Student: The target is a DUF2218 domain-containing protein from Roseicella: MPAPQSQGAQDQGAPNQEASAEARVPTAMAGRYLTQLCKHFGHRVPTGIEDGRGWIAFQGGGCTLETDGDSLVMRIAAEDAASLARLEEVAASHLQRFAFRETLQIAWQPVG

The starting nanobody, numbered sequentially, is: QVQLVESGGGSVQAGGSLRLSCAASGSISSIKSMAWFRQAPGKGREGVAVISNGKGYLDAVKGRFTISQDNAKNTLYLQMNSLKPEDTAMYYCAASPLYLRREILKNPQFIQYWGQGTQVTVSS

Folding the sequences together gives this model.
């Protein structure tokens, strides 16, 4: 089990700036792209794929990936809005690079 | 693979206390956050408490519930005091490879591993 990064850390009323977003990307290649994204980033950060779901533990946040029919669903959560925007761009730009043979529609929507 | 096994559920009267435990095993080095969720009949899963690089709680349980962990035993705990009938639910242990607090509680889709749940019933 992971230990807390700071001993004695408490929710002491500091504002929570965490934010999240989701992109549902129509593509028949959803499973292939999920695997490519996780393997690519796995060279630099922890990643994994289990039961058809992927995850990427970016600095400042993370991304989960799953297939839903003919769509790739990417969800990003980050420590603040600036980190969220950065991770959205990182994920989207790499996905577009892998999908050089098709035009993908990647649109991020707030979650919750 | 990570496996999570809850215990400690049961029936108590309002005002009582229970302590839930969750034993984690398997590839646990990848886990960065752990949490308790609950699900009342007819409702979705609701995040109750999270521990990562800090702790977070659902407003309705703040001051009554305490999340903690014992890394030597790979065990997560939820101490539930001053229980109310509205706390009645199936309680689930949850684990995520992501290092977040509030987004984990709000969004079960960030959870990678779930336990099978332990029932808590609080009667008036």
């Amino acid at each position: 089990m992971p230990a807390p990064q700071s001993q004695g850390a408490q929710d002491q009323g500091a504002p929570n700036q965490e934010a999240s977003a989701e992109a549902r990307v129509p593509t028949a290649m959803a499973g292939r792209y999920l695997t490519q994204l996780c393997k690519h980033f796995g060279h630099r950060v922890p990643t994994g794929i289990e039961d058809g779901r992927g995850w990427i533990a970016f600095q400042g946040g993370g991304c989960t990936l799953e297939t839903d029919g003919d769509s790739l669903v990417m969800r990003i959560a980050a420590e603040d809005a600036a980190s969220l925007a950065r991770l959205e761009e990182v994920a989207a730009s790499h996905l577009q690079r892998f999908a050089f043979r098709e035009t993908l529609q990647i649109a991020w929507q707030p979650v919750g | 693979q990570v496996q999570l096994v809850e215990s400690g559920g049961g029936s108590v009267q309002a005002g009582g206390s229970l302590r839930l435990s969750c034993a984690a095993s398997g590839s646990i080095s990848s886990i960065k956050s752990m949490a308790w969720f609950r699900q009342a009949p007819g409702k979705g899963r609701e995040g109750v408490a999270v521990i990562s690089n800090g702790k977070g709680y659902l407003d309705a349980v703040k001051g009554r519930f305490t999340i903690s962990q014992d890394n030597a035993k790979n065990t997560l705990y939820l101490q539930m005091n001053s229980l109310k009938p509205e706390d009645t639910a199936m309680y689930y242990c949850a684990a995520s490879p992501l290092y977040l607090r509030r987004e984990i509680l709000k969004n079960p889709q960030f959870i990678q591993y779930w336990g099978q749940g332990t029932q808590v019933t609080v009667s008036s």

Tutor: Every structure and binding effect here is computed rather than measured.

Student: What does the binder edit p.Leu100Ser do?

Tutor: Leu100, in CDR3, rests against target Glu18, Ala77 and Ala78. Predicted affinity decreases. Serine hydrogen-bonds to Glu18 but leaves both alanines, suggesting that nonpolar coverage is worth more here than the added bond.

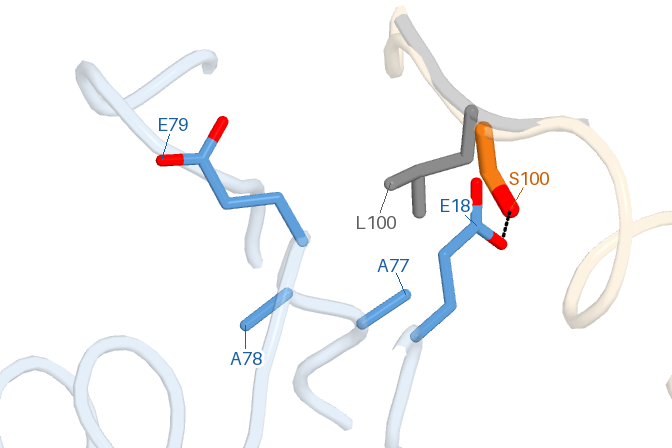
Binder p.Leu100Ser (old side chain gray, new orange) beside target Glu18, Ala77, Ala78 and Glu79 (blue). Only one of the repeated predictions is pictured each time, with dashes for its possible hydrogen bonds; a bond that most other predictions lack is treated as absent in the text.

Student: And p.Tyr99Asn + p.Tyr113Arg?

Tutor: In CDR3, Tyr99 grazes target residues 3 to 5, while Tyr113 packs against and hydrogen-bonds to target Glu50. Predicted affinity holds steady, so neither edit is kept. Asn99 has no stable contact, and Arg113 forms a salt bridge with Glu50, perhaps an even trade.

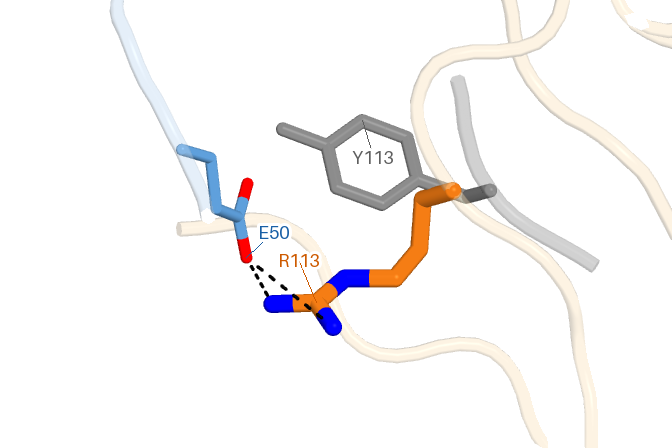
Binder p.Tyr113Arg beside target Glu50.

Student: What about p.Lys55Phe, in CDR2?

Tutor: Lys55 lightly touches target Gln10 and Asp11. The mutant's predicted affinity decreases. The pose shifts, adding backbone hydrogen bonds from the binder framework, but Phe55 only brushes target Ala9. The ring probably finds nowhere to bury itself.

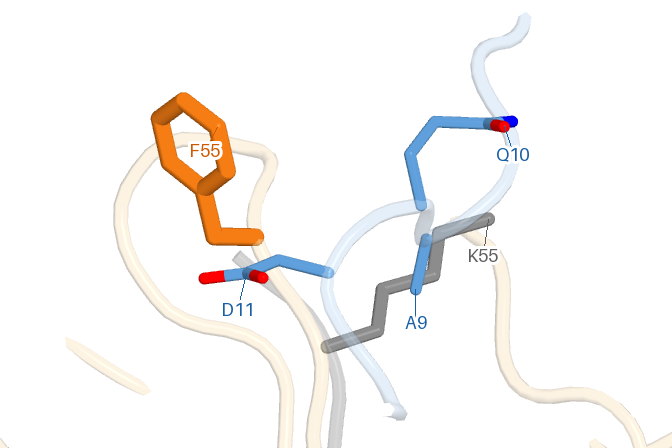
Binder p.Lys55Phe near target Ala9, Gln10 and Asp11.

Student: How does p.Ser33Arg + p.Asn107Gln fare?

Tutor: Ser33, in CDR1, skims target Pro2, and Asn107, in CDR3, skims target Ser20 and Val111. Predicted affinity decreases sharply. Arg33 hydrogen-bonds to the target's Gln5 backbone, and Gln107 stays peripheral. Binder Glu103 loses target Ala19 and Ser20, a plausible cost that cannot be assigned to either edit.

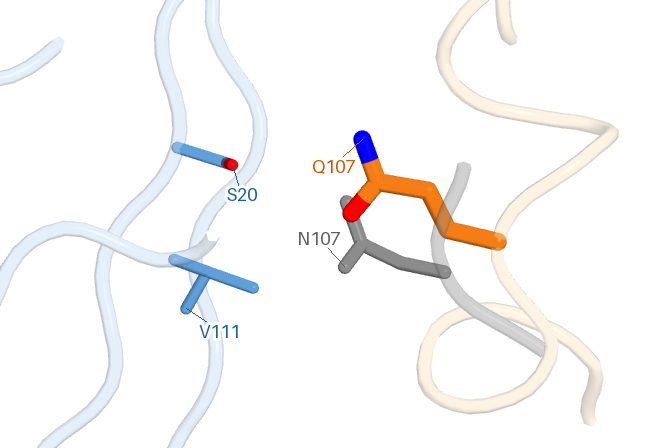
Binder p.Asn107Gln near target Ser20 and Val111.

Student: And p.Gly56Val?

Tutor: Gly56, in CDR2, hardly reaches target Asp11. Predicted affinity increases, and this mutant becomes the baseline. Valine packs against target Ala14, while binder Gln112 gains target Trp55. The added packing likely helps.

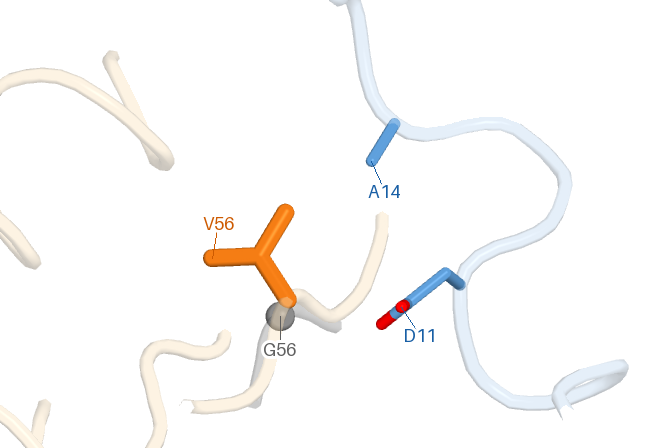
Binder p.Gly56Val with target Asp11 and Ala14.

Student: What happens with p.Leu98Ile + p.Phe110Leu?

Tutor: In CDR3, Leu98 touches target Gly62, and Phe110 spans target Ser20, Arg75, Ile76 and Ala77. There is a large decrease in predicted affinity. Ile98 keeps Gly62, but Leu110 retains only Ala77. Leucine may be too small to cover these strands, though the edits are not separated.

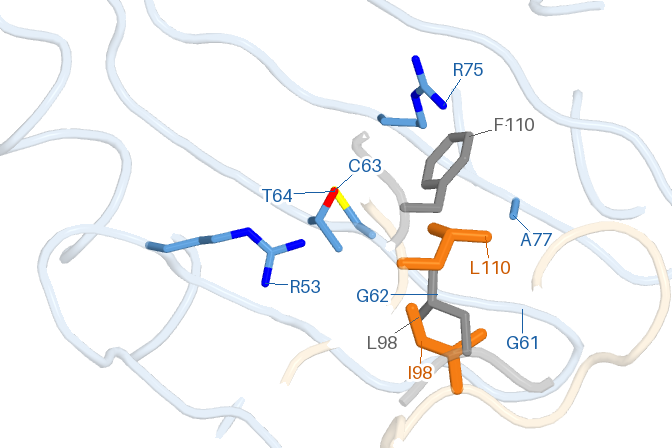
Binder p.Leu98Ile + p.Phe110Leu with target Gly62, Arg75 and Ala77.

Student: And p.Leu100Gln + p.Phe110Ile?

Tutor: Leu100 and Phe110 cover adjoining patches that meet at target Ala77. Predicted affinity decreases steeply. In a shifted pose, Gln100 hydrogen-bonds to the target backbone at Gly62 and Arg75, while Ile110 merely grazes target Arg53 and Thr64. New polar bonds apparently cannot replace the original hydrophobic packing.

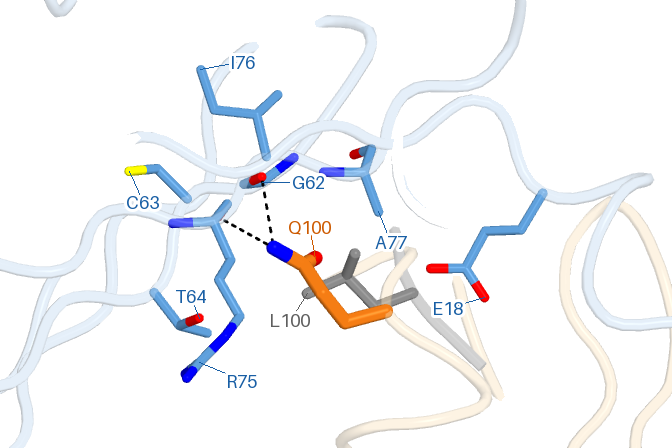
Binder p.Leu100Gln near target Gly62, Arg75 and Ala77, with the old binder overlaid on the new pose.

Student: What about p.Asn107Leu + p.Ile111Gln?

Tutor: Asn107 brushes target Ser20 and Val111, and Ile111, also in CDR3, hydrogen-bonds through its backbone to target Arg53. Predicted affinity decreases greatly. Leu107 packs against target Val111 and Gln111 keeps the bond, but binder Gln1 loses target Glu50, and binder Ser30 loses target Trp55. The local contacts do not explain so large a drop.

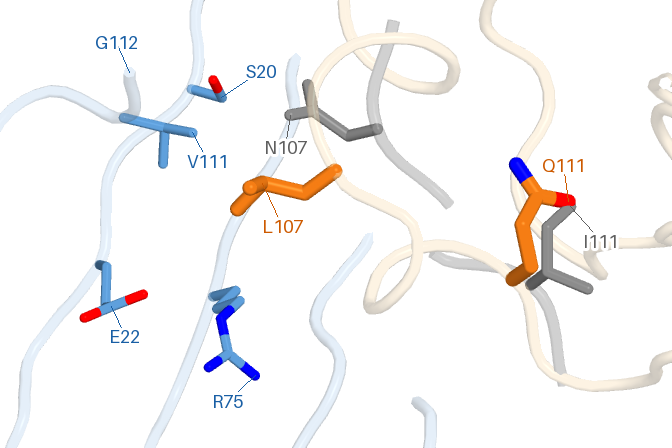
Binder p.Asn107Leu + p.Ile111Gln near target Ser20, Arg75 and Val111.

Student: And p.Ile111Leu alone?

Tutor: Ile111 has just that backbone bond to target Arg53. Predicted affinity decreases. Leu111 makes no lasting contact, and binder Gln1 again loses target Glu50. Isoleucine's beta-branching, which leucine and glutamine both lack, may help shape the loop.

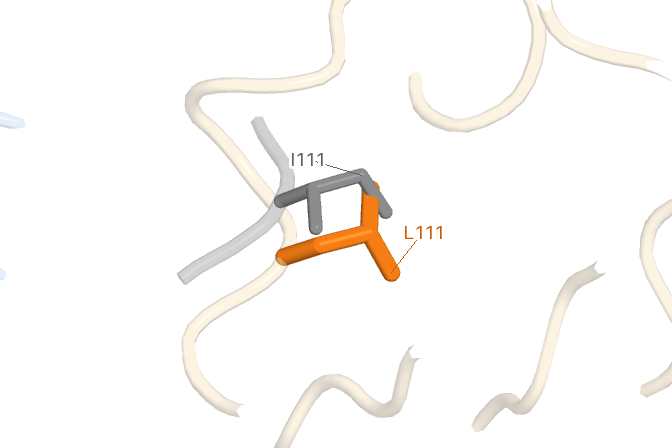
Binder p.Ile111Leu, with no target residue close enough to draw.

Student: What does p.Ser52Gly + p.Leu98Phe do?

Tutor: Ser52, in CDR2, has no stable contact, and Leu98 touches only target Gly62. Predicted affinity increases, so both edits join the baseline. Phe98 spreads over target Trp55, Ala57, Gly62, Cys63 and Thr64, while Gly52 skims the target's N-terminal segment. A flat ring plausibly suits the surface left open by small side chains, although glycine may contribute. Binder Ile111 loses its backbone bond, so that bond seems dispensable.

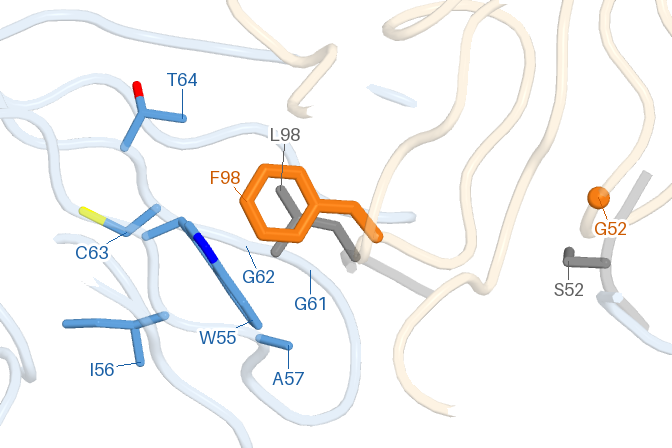
Binder p.Ser52Gly + p.Leu98Phe with target Trp55, Ala57, Gly62, Cys63 and Thr64.

Student: And p.Gln109Ser?

Tutor: Gln109, in CDR3, leans on target Arg75. Predicted affinity is essentially unchanged, and the baseline stays. Serine keeps that contact and adds a backbone hydrogen bond to target Arg53, so glutamine's length appears unnecessary.

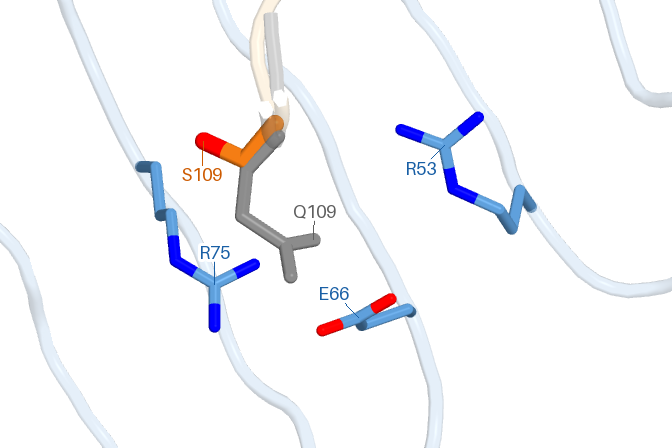
Binder p.Gln109Ser near target Arg53, Glu66 and Arg75.

Student: How about p.Ser33Tyr + p.Pro97Thr?

Tutor: Ser33 grazes target Pro2, and Pro97, in CDR3, lies against target Trp55. Predicted affinity decreases substantially. Tyr33 finds no steady partner, Thr97 keeps Trp55, and binder Glu103 loses its packing with target Ser20. Both mutants that enlarge position 33 disturb Glu103, hinting at crowding, but each carries a second edit.

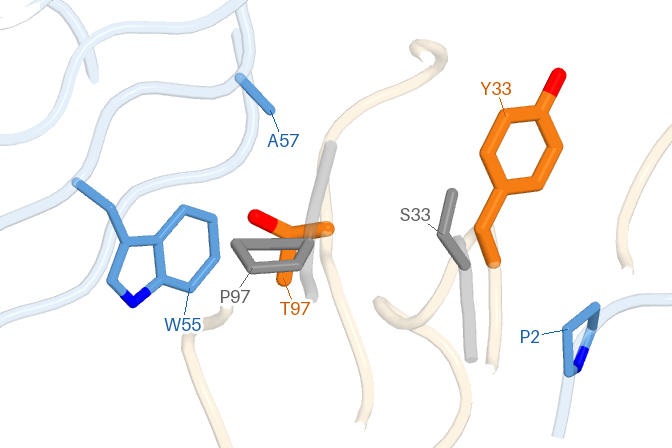
Binder p.Ser33Tyr + p.Pro97Thr with target Pro2, Trp55 and Ala57.

Student: And p.Asn53Glu + p.Gln109Trp?

Tutor: Asn53, in CDR2, brushes target Gln5, while Gln109 contacts target Arg75. A large decrease in predicted affinity follows. The binder sits differently, with Glu53 near target Asp51 and Trp109 on target Gly60, Gly61, Ala78 and Glu79. Charge repulsion, tryptophan's bulk or both could be responsible.

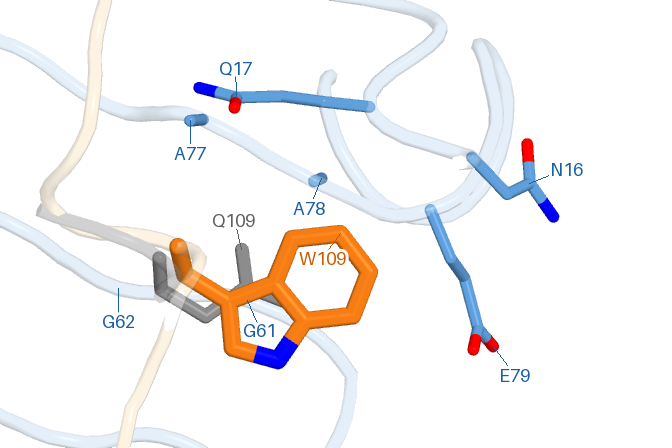
Binder p.Gln109Trp near target Gly61, Ala78 and Glu79, with the old binder overlaid on the new pose.

Student: What about p.Gln112Asn?

Tutor: Gln112, in CDR3, rests on target Trp55. Predicted affinity stays about level, and the edit is not kept. Asn112 retains Trp55 and hydrogen-bonds to target Arg53, but binder Phe98 and Phe110 lose some packing, possibly cancelling the gain.

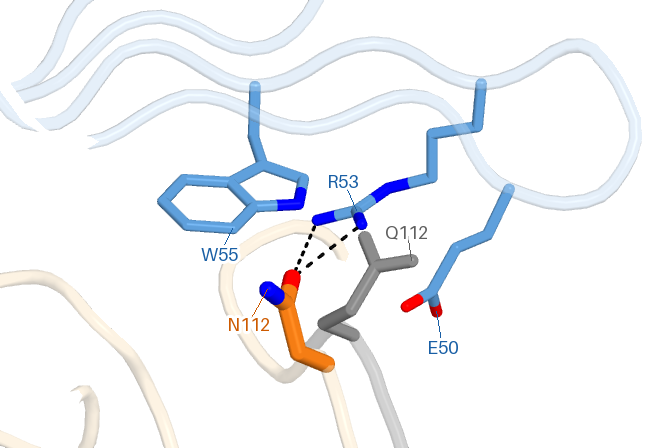
Binder p.Gln112Asn with target Glu50, Arg53 and Trp55.

Student: And p.Pro97His + p.Arg101Lys?

Tutor: Pro97 touches target Trp55, and the backbone of Arg101, also in CDR3, hydrogen-bonds to target Glu18. Predicted affinity increases, making this the baseline. Both contacts persist as the pose shifts, and binder Met34 leaves target Met1. Histidine's ring might suit the tryptophan, but the contacts neither explain the gain nor single out an edit.

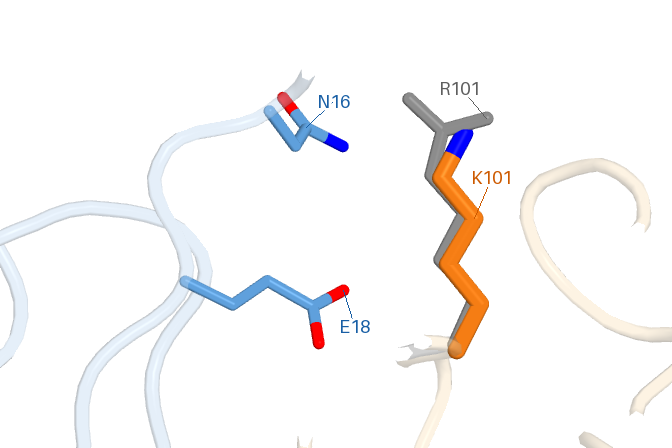
Binder p.Arg101Lys beside target Asn16 and Glu18.

Student: What does p.Lys101Gly + p.Gln109Ser do?

Tutor: Lys101 bonds through its backbone to target Glu18, and Gln109 meets target Arg75. Predicted affinity hardly moves, so the baseline stands. The pose shifts and binder Leu100 loses target Glu79, while Ser109 keeps Arg75 and again bonds to target Arg53. Gly101 preserves the Glu18 bond, suggesting that this position works mainly through its backbone.

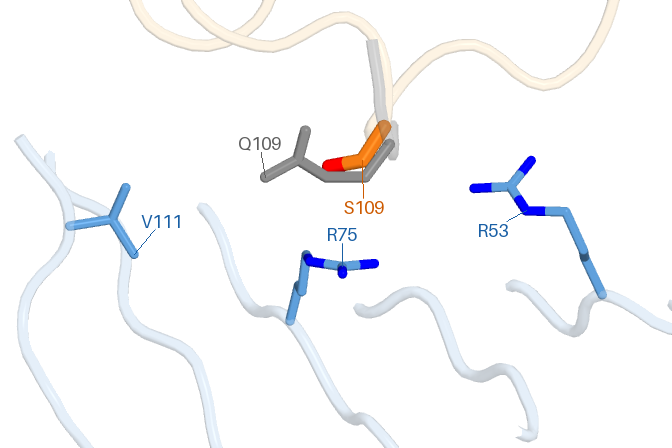
Binder p.Gln109Ser near target Arg53, Arg75 and Val111.

Student: Which design is best overall?

Tutor: The one carrying p.Ser52Gly + p.Gly56Val + p.Pro97His + p.Leu98Phe + p.Arg101Lys. Its predicted affinity is far above the starting design's, and its interface is modelled with confidence. Its sequence is: QVQLVESGGGSVQAGGSLRLSCAASGSISSIKSMAWFRQAPGKGREGVAVIGNGKVYLDAVKGRFTISQDNAKNTLYLQMNSLKPEDTAMYYCAASHFYLKREILKNPQFIQYWGQGTQVTVSS

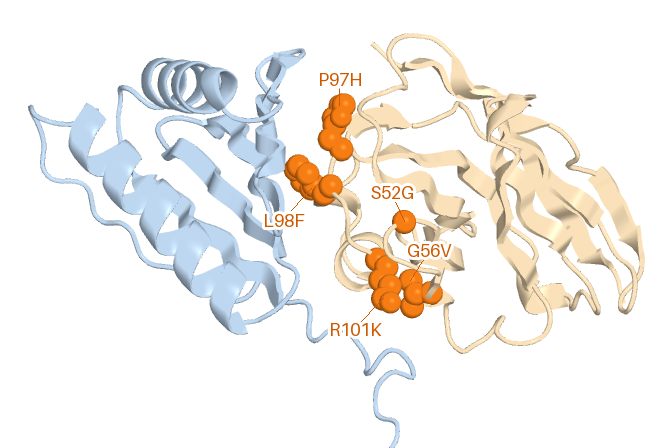
The final complex, with the target pale blue, the binder pale orange and side chains that differ from the start as orange spheres.

Student: So what does this target want from a binder?

Tutor: The predictions favor a CDR3 that lays hydrophobic side chains across the target's strands: aromatic Phe98 between target Trp55 and Thr64, Leu100 over target Ala77 and Ala78, and aromatic Phe110 over target Ser20 and Arg75 to Ala77. Binder His97 and Gln112 also meet target Trp55. The binder backbone at 101 to 103 hydrogen-bonds to target Glu18, and binder Glu103 supplies a polar partner for target Ser20. Valine is favored over glycine at binder position 56, although it is outside the final interface, and position 109 accepts glutamine or serine.

The predictions argue against serine at binder position 100, phenylalanine at 55 and replacing Ile111. Less certainly, since these come only from paired edits, they disfavor smaller aliphatic residues at 110 and bulky ones at 33 or 109. Avoid giving up broad packing for an extra hydrogen bond.